The target is a phosphohistidine phosphatase from Gammaproteobacteria.

Target sequence: MKLFLLRHAKSAWRSFENDHDRALSERGLRDAKTLAEHISNSQISFSKILCSTAKRTKETLKIIKENSSYAFKDINYTENLYHASESIMRDIIEETQTDSLLIVSHNPSISGMISYLSGSQVYNFPTCVFACFSLDKKNIDKDVKTEYIIRPKEGKIISLI

Starting minibinder sequence: MKELRKILKELDDRLEDTLEILYYIKKNFPGLKEKAKELIKEDYELKEILEAMEKIIKWLESQ

Computed backbone of the complex, before any changes:
């Protein structure tokens, strides 16, 4: 199974009463486009996508989808991924029967999962970080391979490993 | 001015990281909900200061 973890792109600020509906900033839009072009050029595809209901996660995914050479067929939006815990993400990974899974969510838990699976001591990965792992969903604690951890910055793809 | 803009951008990124941690705490730690709300408001106040500093920098660069 291929597992992809994505933190939403940089967000604009609104008010503390409406975090759920914060949109992407202009930088966030550009970063998401840079990542989307990379995903398309690398011919990366996802069998299943689970995305937080937050506007910033939805907009990040929309840009990836609109700039892809592939149609993404199975997209589920769930409040369970809105500021989700690592234990919720682990349950989702273990319960999801698919060849490739994309999770689009938030820090700190996206970074915690990346650190856990990669063995990295970094626990604060930036907005729009995109990580890929090869793993056995029946035992995600065993034989995990980190394929890459990347982020867009100033029109370029930067490796974080 | 290029270095100062970079510092402000990094501070803004740190404030968004703090904001996400605070909302995570608010959702997942009920005993800390009200304190998290207080700190979220303070984070927004700091963001307003950063926006004001960005405007000042843009004005200085136009001189």
């Amino acid at each position: 199974m291929k597992l992809f973890l994505l933190r939403h792109a940089k967000s604009a600020w609104r008010s503390f009463e409406n975090d759920h509906d914060r949109a992407l900033s202009e930088r966030g839009l550009r970063d998401a486009k840079t990542l989307a072009e990379h995903i398309s050029n690398s011919q990366i595809s996802f069998s299943k996508i689970l995305c937080s209901t937050a506007k910033r996660t939805k907009e990040t995914l929309k840009i990836i989808k609109e700039n892809s050479s592939y149609a993404f067929k199975d997209i589920n939006y769930t409040e369970n991924l809105y500021h989700a815990s690592e234990s919720i993400m682990r349950d989702i990974i273990e319960e999801t029967q698919t060849d490739s899974l994309l999770i689009v969510s938030h820090n700190p838990s996206i970074s915690g999962m990346i650190s856990y699976l990669s063995g990295s001591q970094v626990y604060n990965f930036p907005t729009c970080v995109f990580a890929c792992f090869s793993l056995d969903k029946k035992n995600i604690d065993k034989d995990v391979k980190t394929e890459y951890i990347i982020r867009p910055k100033e029109g370029k793809i930067i490796s974080l490993i | 001015m290029k270095e100062l803009r970079k510092i402000l951008k990094e501070l803004d990124d740190r404030l968004e990281d703090t904001l996400e941690i605070l909302y995570y705490i608010k959702k997942n730690f009920p005993g800390l909900k009200e304190k998290a709300k207080e700190l979220i408001k303070e984070d927004y106040e700091l963001k307003e200061i950063l926006e004001a500093m960005e405007k000042i920098i843009k004005w200085l660069e136009s001189q």

All structures and binding outcomes here are predicted from models of the binder with its target, not measured.

## Variant 1

What does I21→F/D43→M/Y44→R do to the starting binder, our first reference?

Result: Computed binding goes up. On the binder's second helix, Y44 lay against the target loop from W13 to F16. R44 gives up much of that packing but keeps W13 and the hydrogen bond to the S15 backbone, and adds one to the backbone of target E17. A long, flexible hydrogen-bond donor may suit this loop. F21 only grazes target P108, as I21 did, and M43 makes no lasting contact. No single edit can be credited, and all three enter the reference.

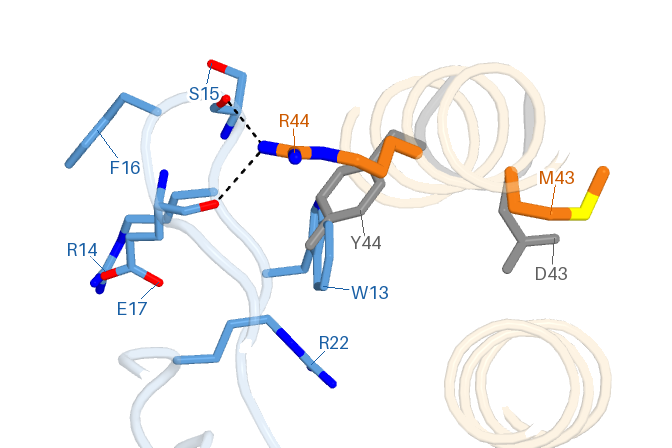
Y44→R and D43→M near target W13 to E17, with old side chains gray, new ones orange and target residues blue. These views use one predicted model apiece and draw its polar contacts as dashes; the discussion ignores those that don't recur across predictions.

## Variant 2

How does the binder respond to E20→R/R44→F/K47→E?

Result: Computed binding drops sharply, and no reliable complex emerges. In the reference, E20 on the first helix forms salt bridges with target R7 and R56 and a hydrogen bond with H8. An arginine would probably be repelled there, although the edits at 44 and 47 also alter residues that rest on target W13. The reference stands.

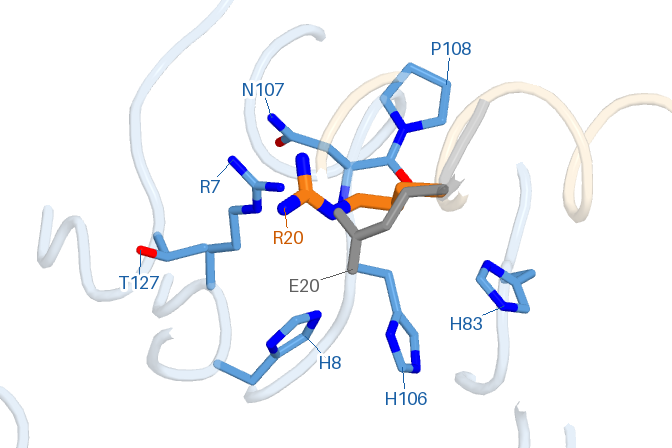
E20→R laid onto the earlier pose, near target R7, H8 and H106.

## Variant 3

What happens with D13→W/E16→N/L19→F along the first helix?

Result: Computed binding goes down. Binder D13 paired with target K10 and R27, and E16 with K10 and R22. Their neutral replacements merely brush the target, while F19 packs against W13 as L19 did. Losing salt bridges without gaining packing in their place is a plausible cause. The edits are dropped.

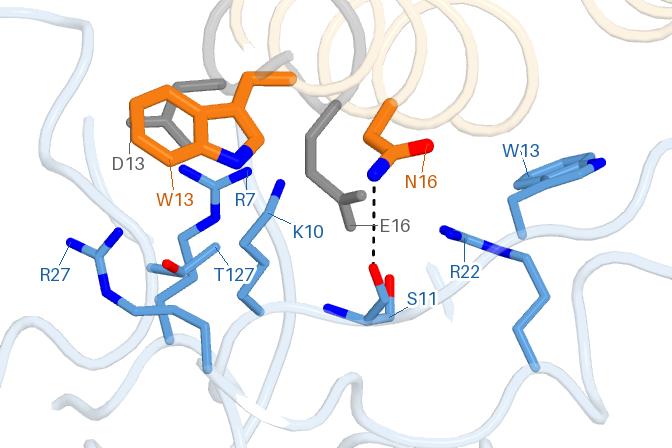
E16→N and D13→W beside target K10, S11, R22 and R27.

## Variant 4

Where does E20→G/F21→Y take the design?

Result: Predicted binding falls. Y21 settles against target P108 and hydrogen bonds to N124, but G20 has no side chain to reach R7, R56 or H8. That loss, perhaps with glycine's tendency to loosen a helix, seems to outweigh the new contacts. Neither edit is kept.

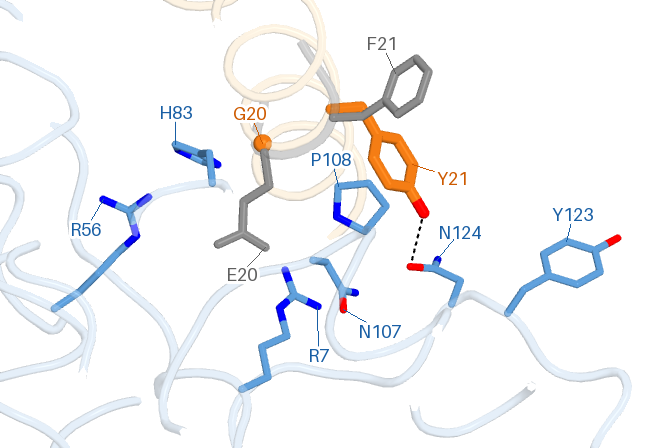
E20→G and F21→Y with target R7, R56, P108 and N124.

## Variant 5

What is the effect of E16→L/D17→E?

Result: Computed binding rises. Position 16 trades its salt bridges to target K10 and R22, and its hydrogen bond to S11, for packing on W13. Binder E17 keeps the salt bridge to R7 but loses D17's hydrogen bond to N124. Binder L15 also returns to W13, and K27 and N28 gain packing on target Y82 and S85.

Gathering leucines around the tryptophan ring may be worth more than the lost ion pairs, though the two edits are not tested apart. This variant becomes the reference.

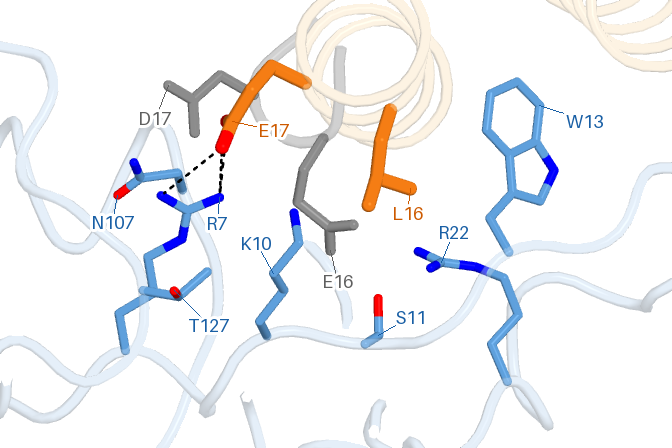
E16→L and D17→E among target R7, K10, W13 and R22.

## Variant 6

Does L19→I/E48→A make a difference?

Result: Computed binding stays about level. Isoleucine covers target W13 as leucine did, and position 48 only skims S15 with either side chain. The interface appears to tolerate both swaps, but the reference keeps L19 and E48.

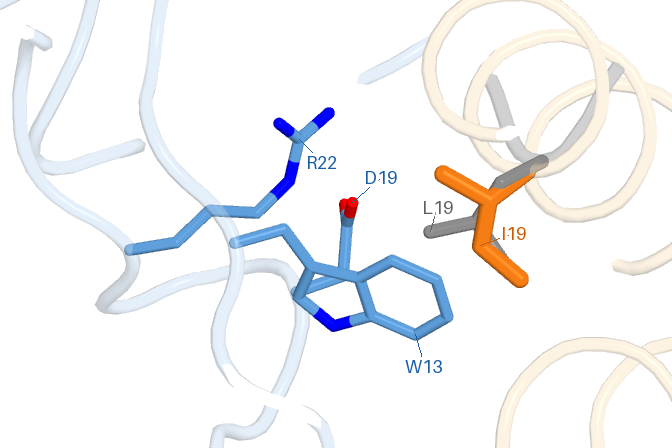
L19→I next to target W13, D19 and R22.

## Variant 7

What follows from L19→I/E20→Q/K55→E?

Result: Computed binding goes down. E20, whose steady contact in the current reference is a hydrogen bond to target H8, becomes a glutamine that only brushes H8 and the nearby arginines. I19 still packs on W13 and was tolerated in variant 6, and position 55 has no steady hold on the target. That makes Q20 the likeliest cause. The reference is unchanged.

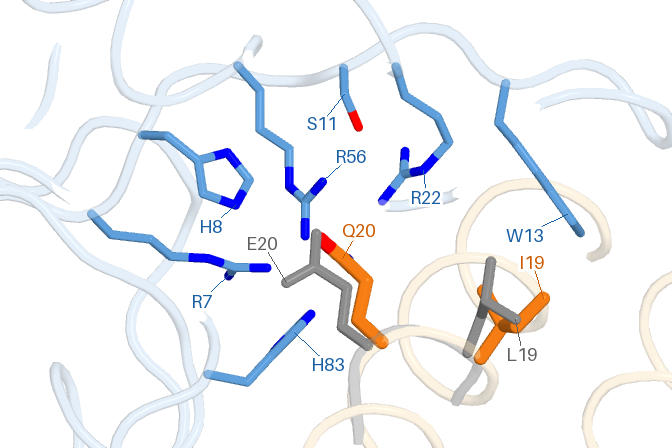
E20→Q and L19→I near target R7, H8, W13 and R56.

## Variant 8

How does M1→N/E20→Q/E48→A compare?

Result: Predicted binding declines. Here Q20 retains the hydrogen bond to target H8, and positions 1 and 48 contribute little before or after, so the contacts do not explain the drop. One possibility is that this arginine-rich pocket favors a negative charge even without a steady salt bridge. The variant is set aside.

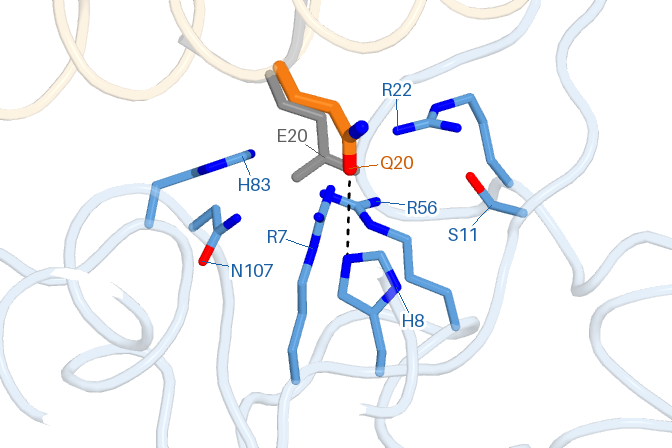
E20→Q with target R7, H8, R22 and R56.

## Variant 9

What comes of L16→E/E20→D/M43→G?

Result: Computed binding goes down steeply. E16 recovers its salt bridges to target K10 and R22, and D20 pairs with R7, R22 and R56. However, D20 loses the H8 hydrogen bond and sits close to the like-charged target D19. Binder positions 15 and 16 leave W13, F21 leaves P108, and G43 may weaken the second helix. Extra ion pairs apparently do not make up for these losses, and the reference holds.

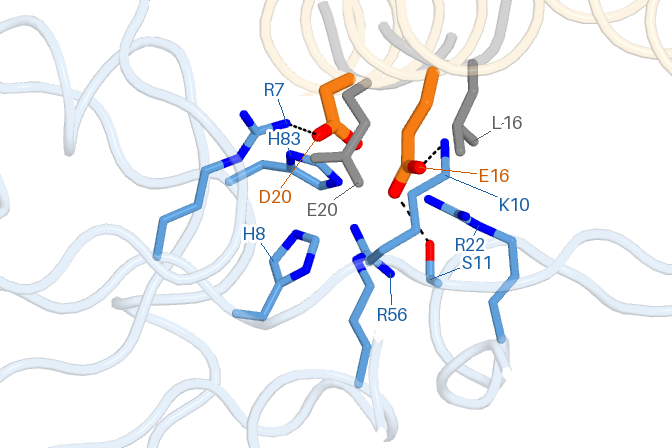
E20→D and L16→E among target H8, K10, R22 and R56.

## Variant 10

And what about E20→Q/K33→V?

Result: There is a large fall in computed binding, with no dependable placement of the binder. Q20 again removes the charge beside target H8. K33 had no steady target contact, so the contacts cannot say why this fares worse than the earlier Q20 variants. Valine, a poor helix former, might disturb the second helix. Both edits are discarded.

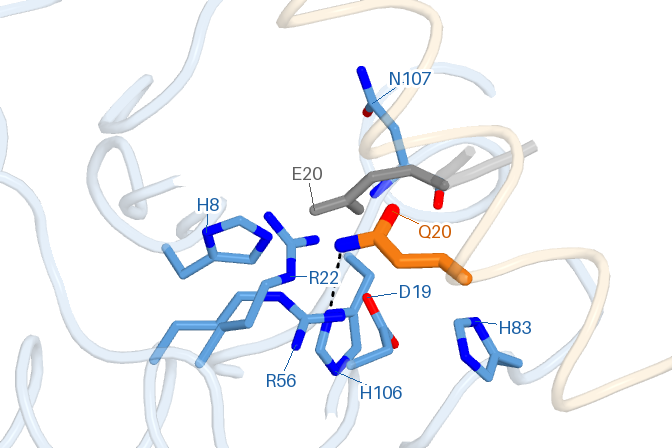
E20→Q beside target H8, R22, R56 and H106.

## Variant 11

What does L32→K/E48→A change?

Result: Computed binding is essentially the same. Position 32 forms no lasting target contact as leucine or lysine, and A48 just grazes target S15, as E48 did. Both seem peripheral to binding, and the reference carries on without them.

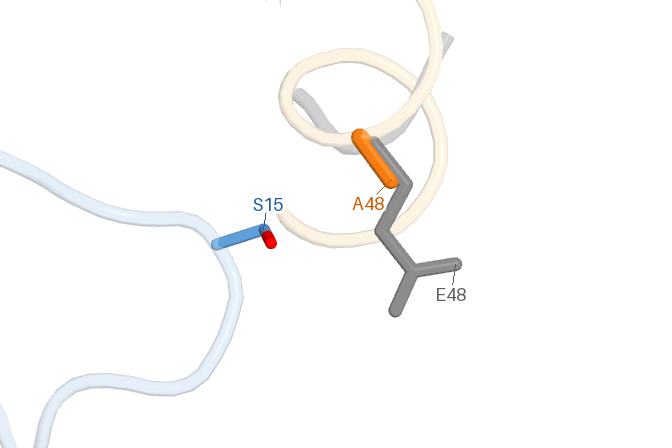
E48→A next to target S15.

## Variant 12

How does the design fare with L16→M/K27→A/M43→Y?

Result: Down goes computed binding. Binder K27 hydrogen bonded to the backbones of target E79 and Y82 while lying along Y82 and H83. Alanine is too short for either job, which probably accounts for much of the decline. M16 still packs on W13, though L15 slips off it, and Y43 finds no steady partner. None of the edits is retained.

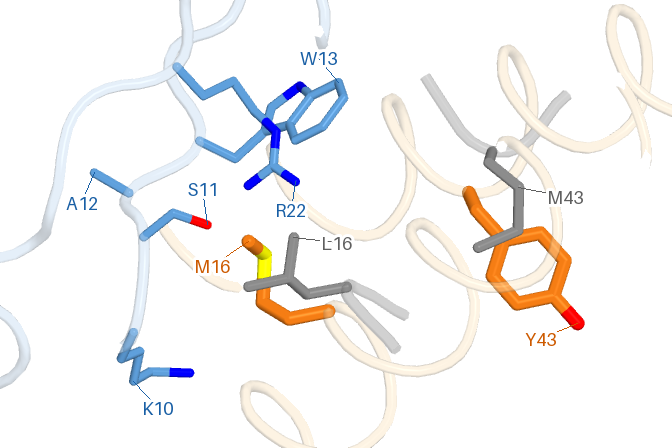
L16→M and M43→Y near target K10, S11 and W13.

## Variant 13

What is the outcome of E17→R/R44→A/E48→D?

Result: Computed binding plunges, and the model finds no trustworthy pose. Binder E17 paired with target R7, so arginine would replace attraction with repulsion. Alanine also cannot supply R44's hydrogen bonds to the backbone of target S15 and E17. Either loss could be responsible, and the reference remains.

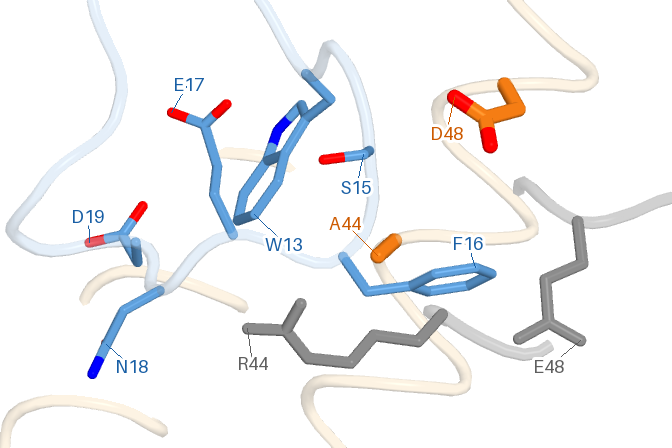
R44→A and E48→D along the target loop from W13 to D19.

## Variant 14

What happens under E17→Q/N28→S/E51→D?

Result: Predicted binding is far lower. Q17 loses the salt bridge to target R7. S28 lacks N28's hydrogen bond to the H83 backbone and its packing on S85, while D51 gives up E51's hydrogen bonds to S15. These conservative-looking swaps suggest that charge and reach matter, though their shares cannot be separated. The variant is not adopted.

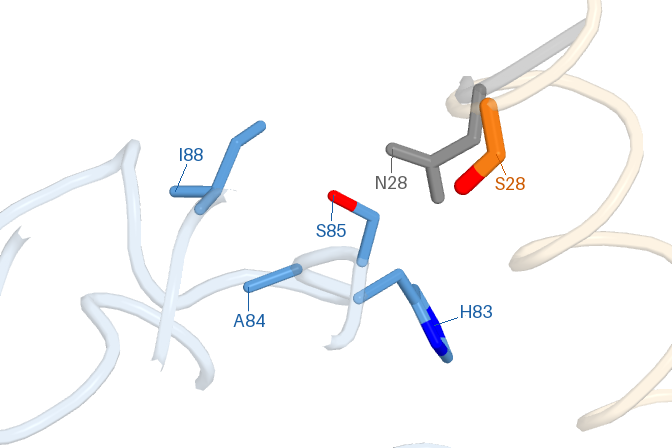
N28→S beside target H83, A84 and S85.

## Variant 15

Where does L16→E/L19→I/F21→D leave the binder?

Result: Computed binding goes down. E16 again exchanges W13 packing for salt bridges to target K10 and R22, and D21 scarcely reaches P108, where F21 had come to pack. With I19 still on W13, the loss of nonpolar contact at 16 and 21 is the likelier explanation. The reference is kept.

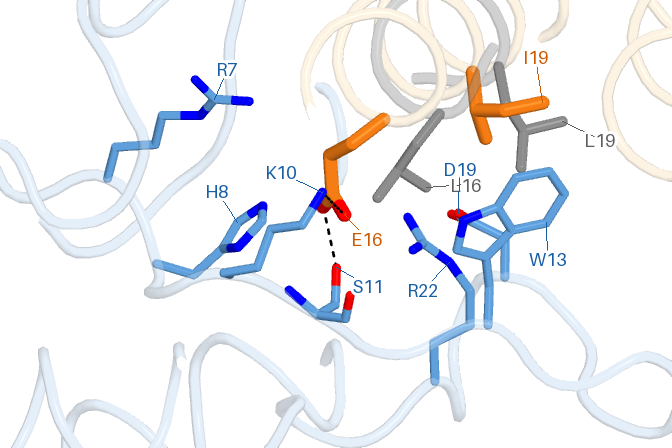
L16→E and L19→I with target K10, W13 and R22.

## Variant 16

What does L19→P/E48→M do?

Result: Computed binding falls a long way, leaving no credible complex. L19 packed on target W13 from within the first helix, where proline would break backbone hydrogen bonding and could kink the helix. That seems a likelier cause than M48, which replaces a residue that hardly met the target. Neither edit carries forward.

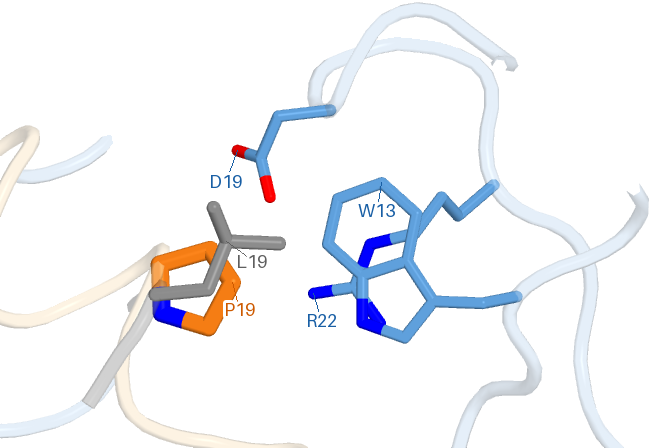
L19→P near target W13, D19 and R22.

## What the target wants

The best design is variant 5, carrying E16→L/D17→E/I21→F/D43→M/Y44→R, with predicted binding far above the start and a confidently modeled interface.

Final sequence: MKELRKILKELDDRLLETLEFLYYIKKNFPGLKEKAKELIKEMRELKEILEAMEKIIKWLESQ

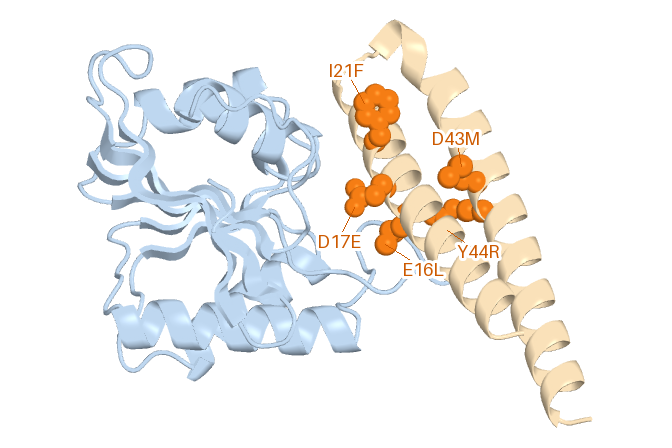
The final complex, with the target pale blue, the binder pale orange and side chains that differ from the start as orange spheres.

The predictions favor a first helix that combines nonpolar packing with well-placed acids. Binder L15, L16 and L19 cover target W13, with isoleucine tolerated at 19, while aromatic F21 and Y24 rest on P108 and Y23 lies against H83. Glutamate at 17 pairs with R7, glutamate at 20 hydrogen bonds to H8, and D13 meets K10. Every variant that replaces E20 does worse, though always with other edits alongside.

The models also favor polar side chains long enough to reach the target's backbone: K27 and N28 around E79 to H83, and R44, K47 and E51 along the loop from W13 to E17. They argue against shortening these, placing neutral or positive residues at 17 or 20, trading W13 packing for salt bridges, and putting proline or glycine into the helices.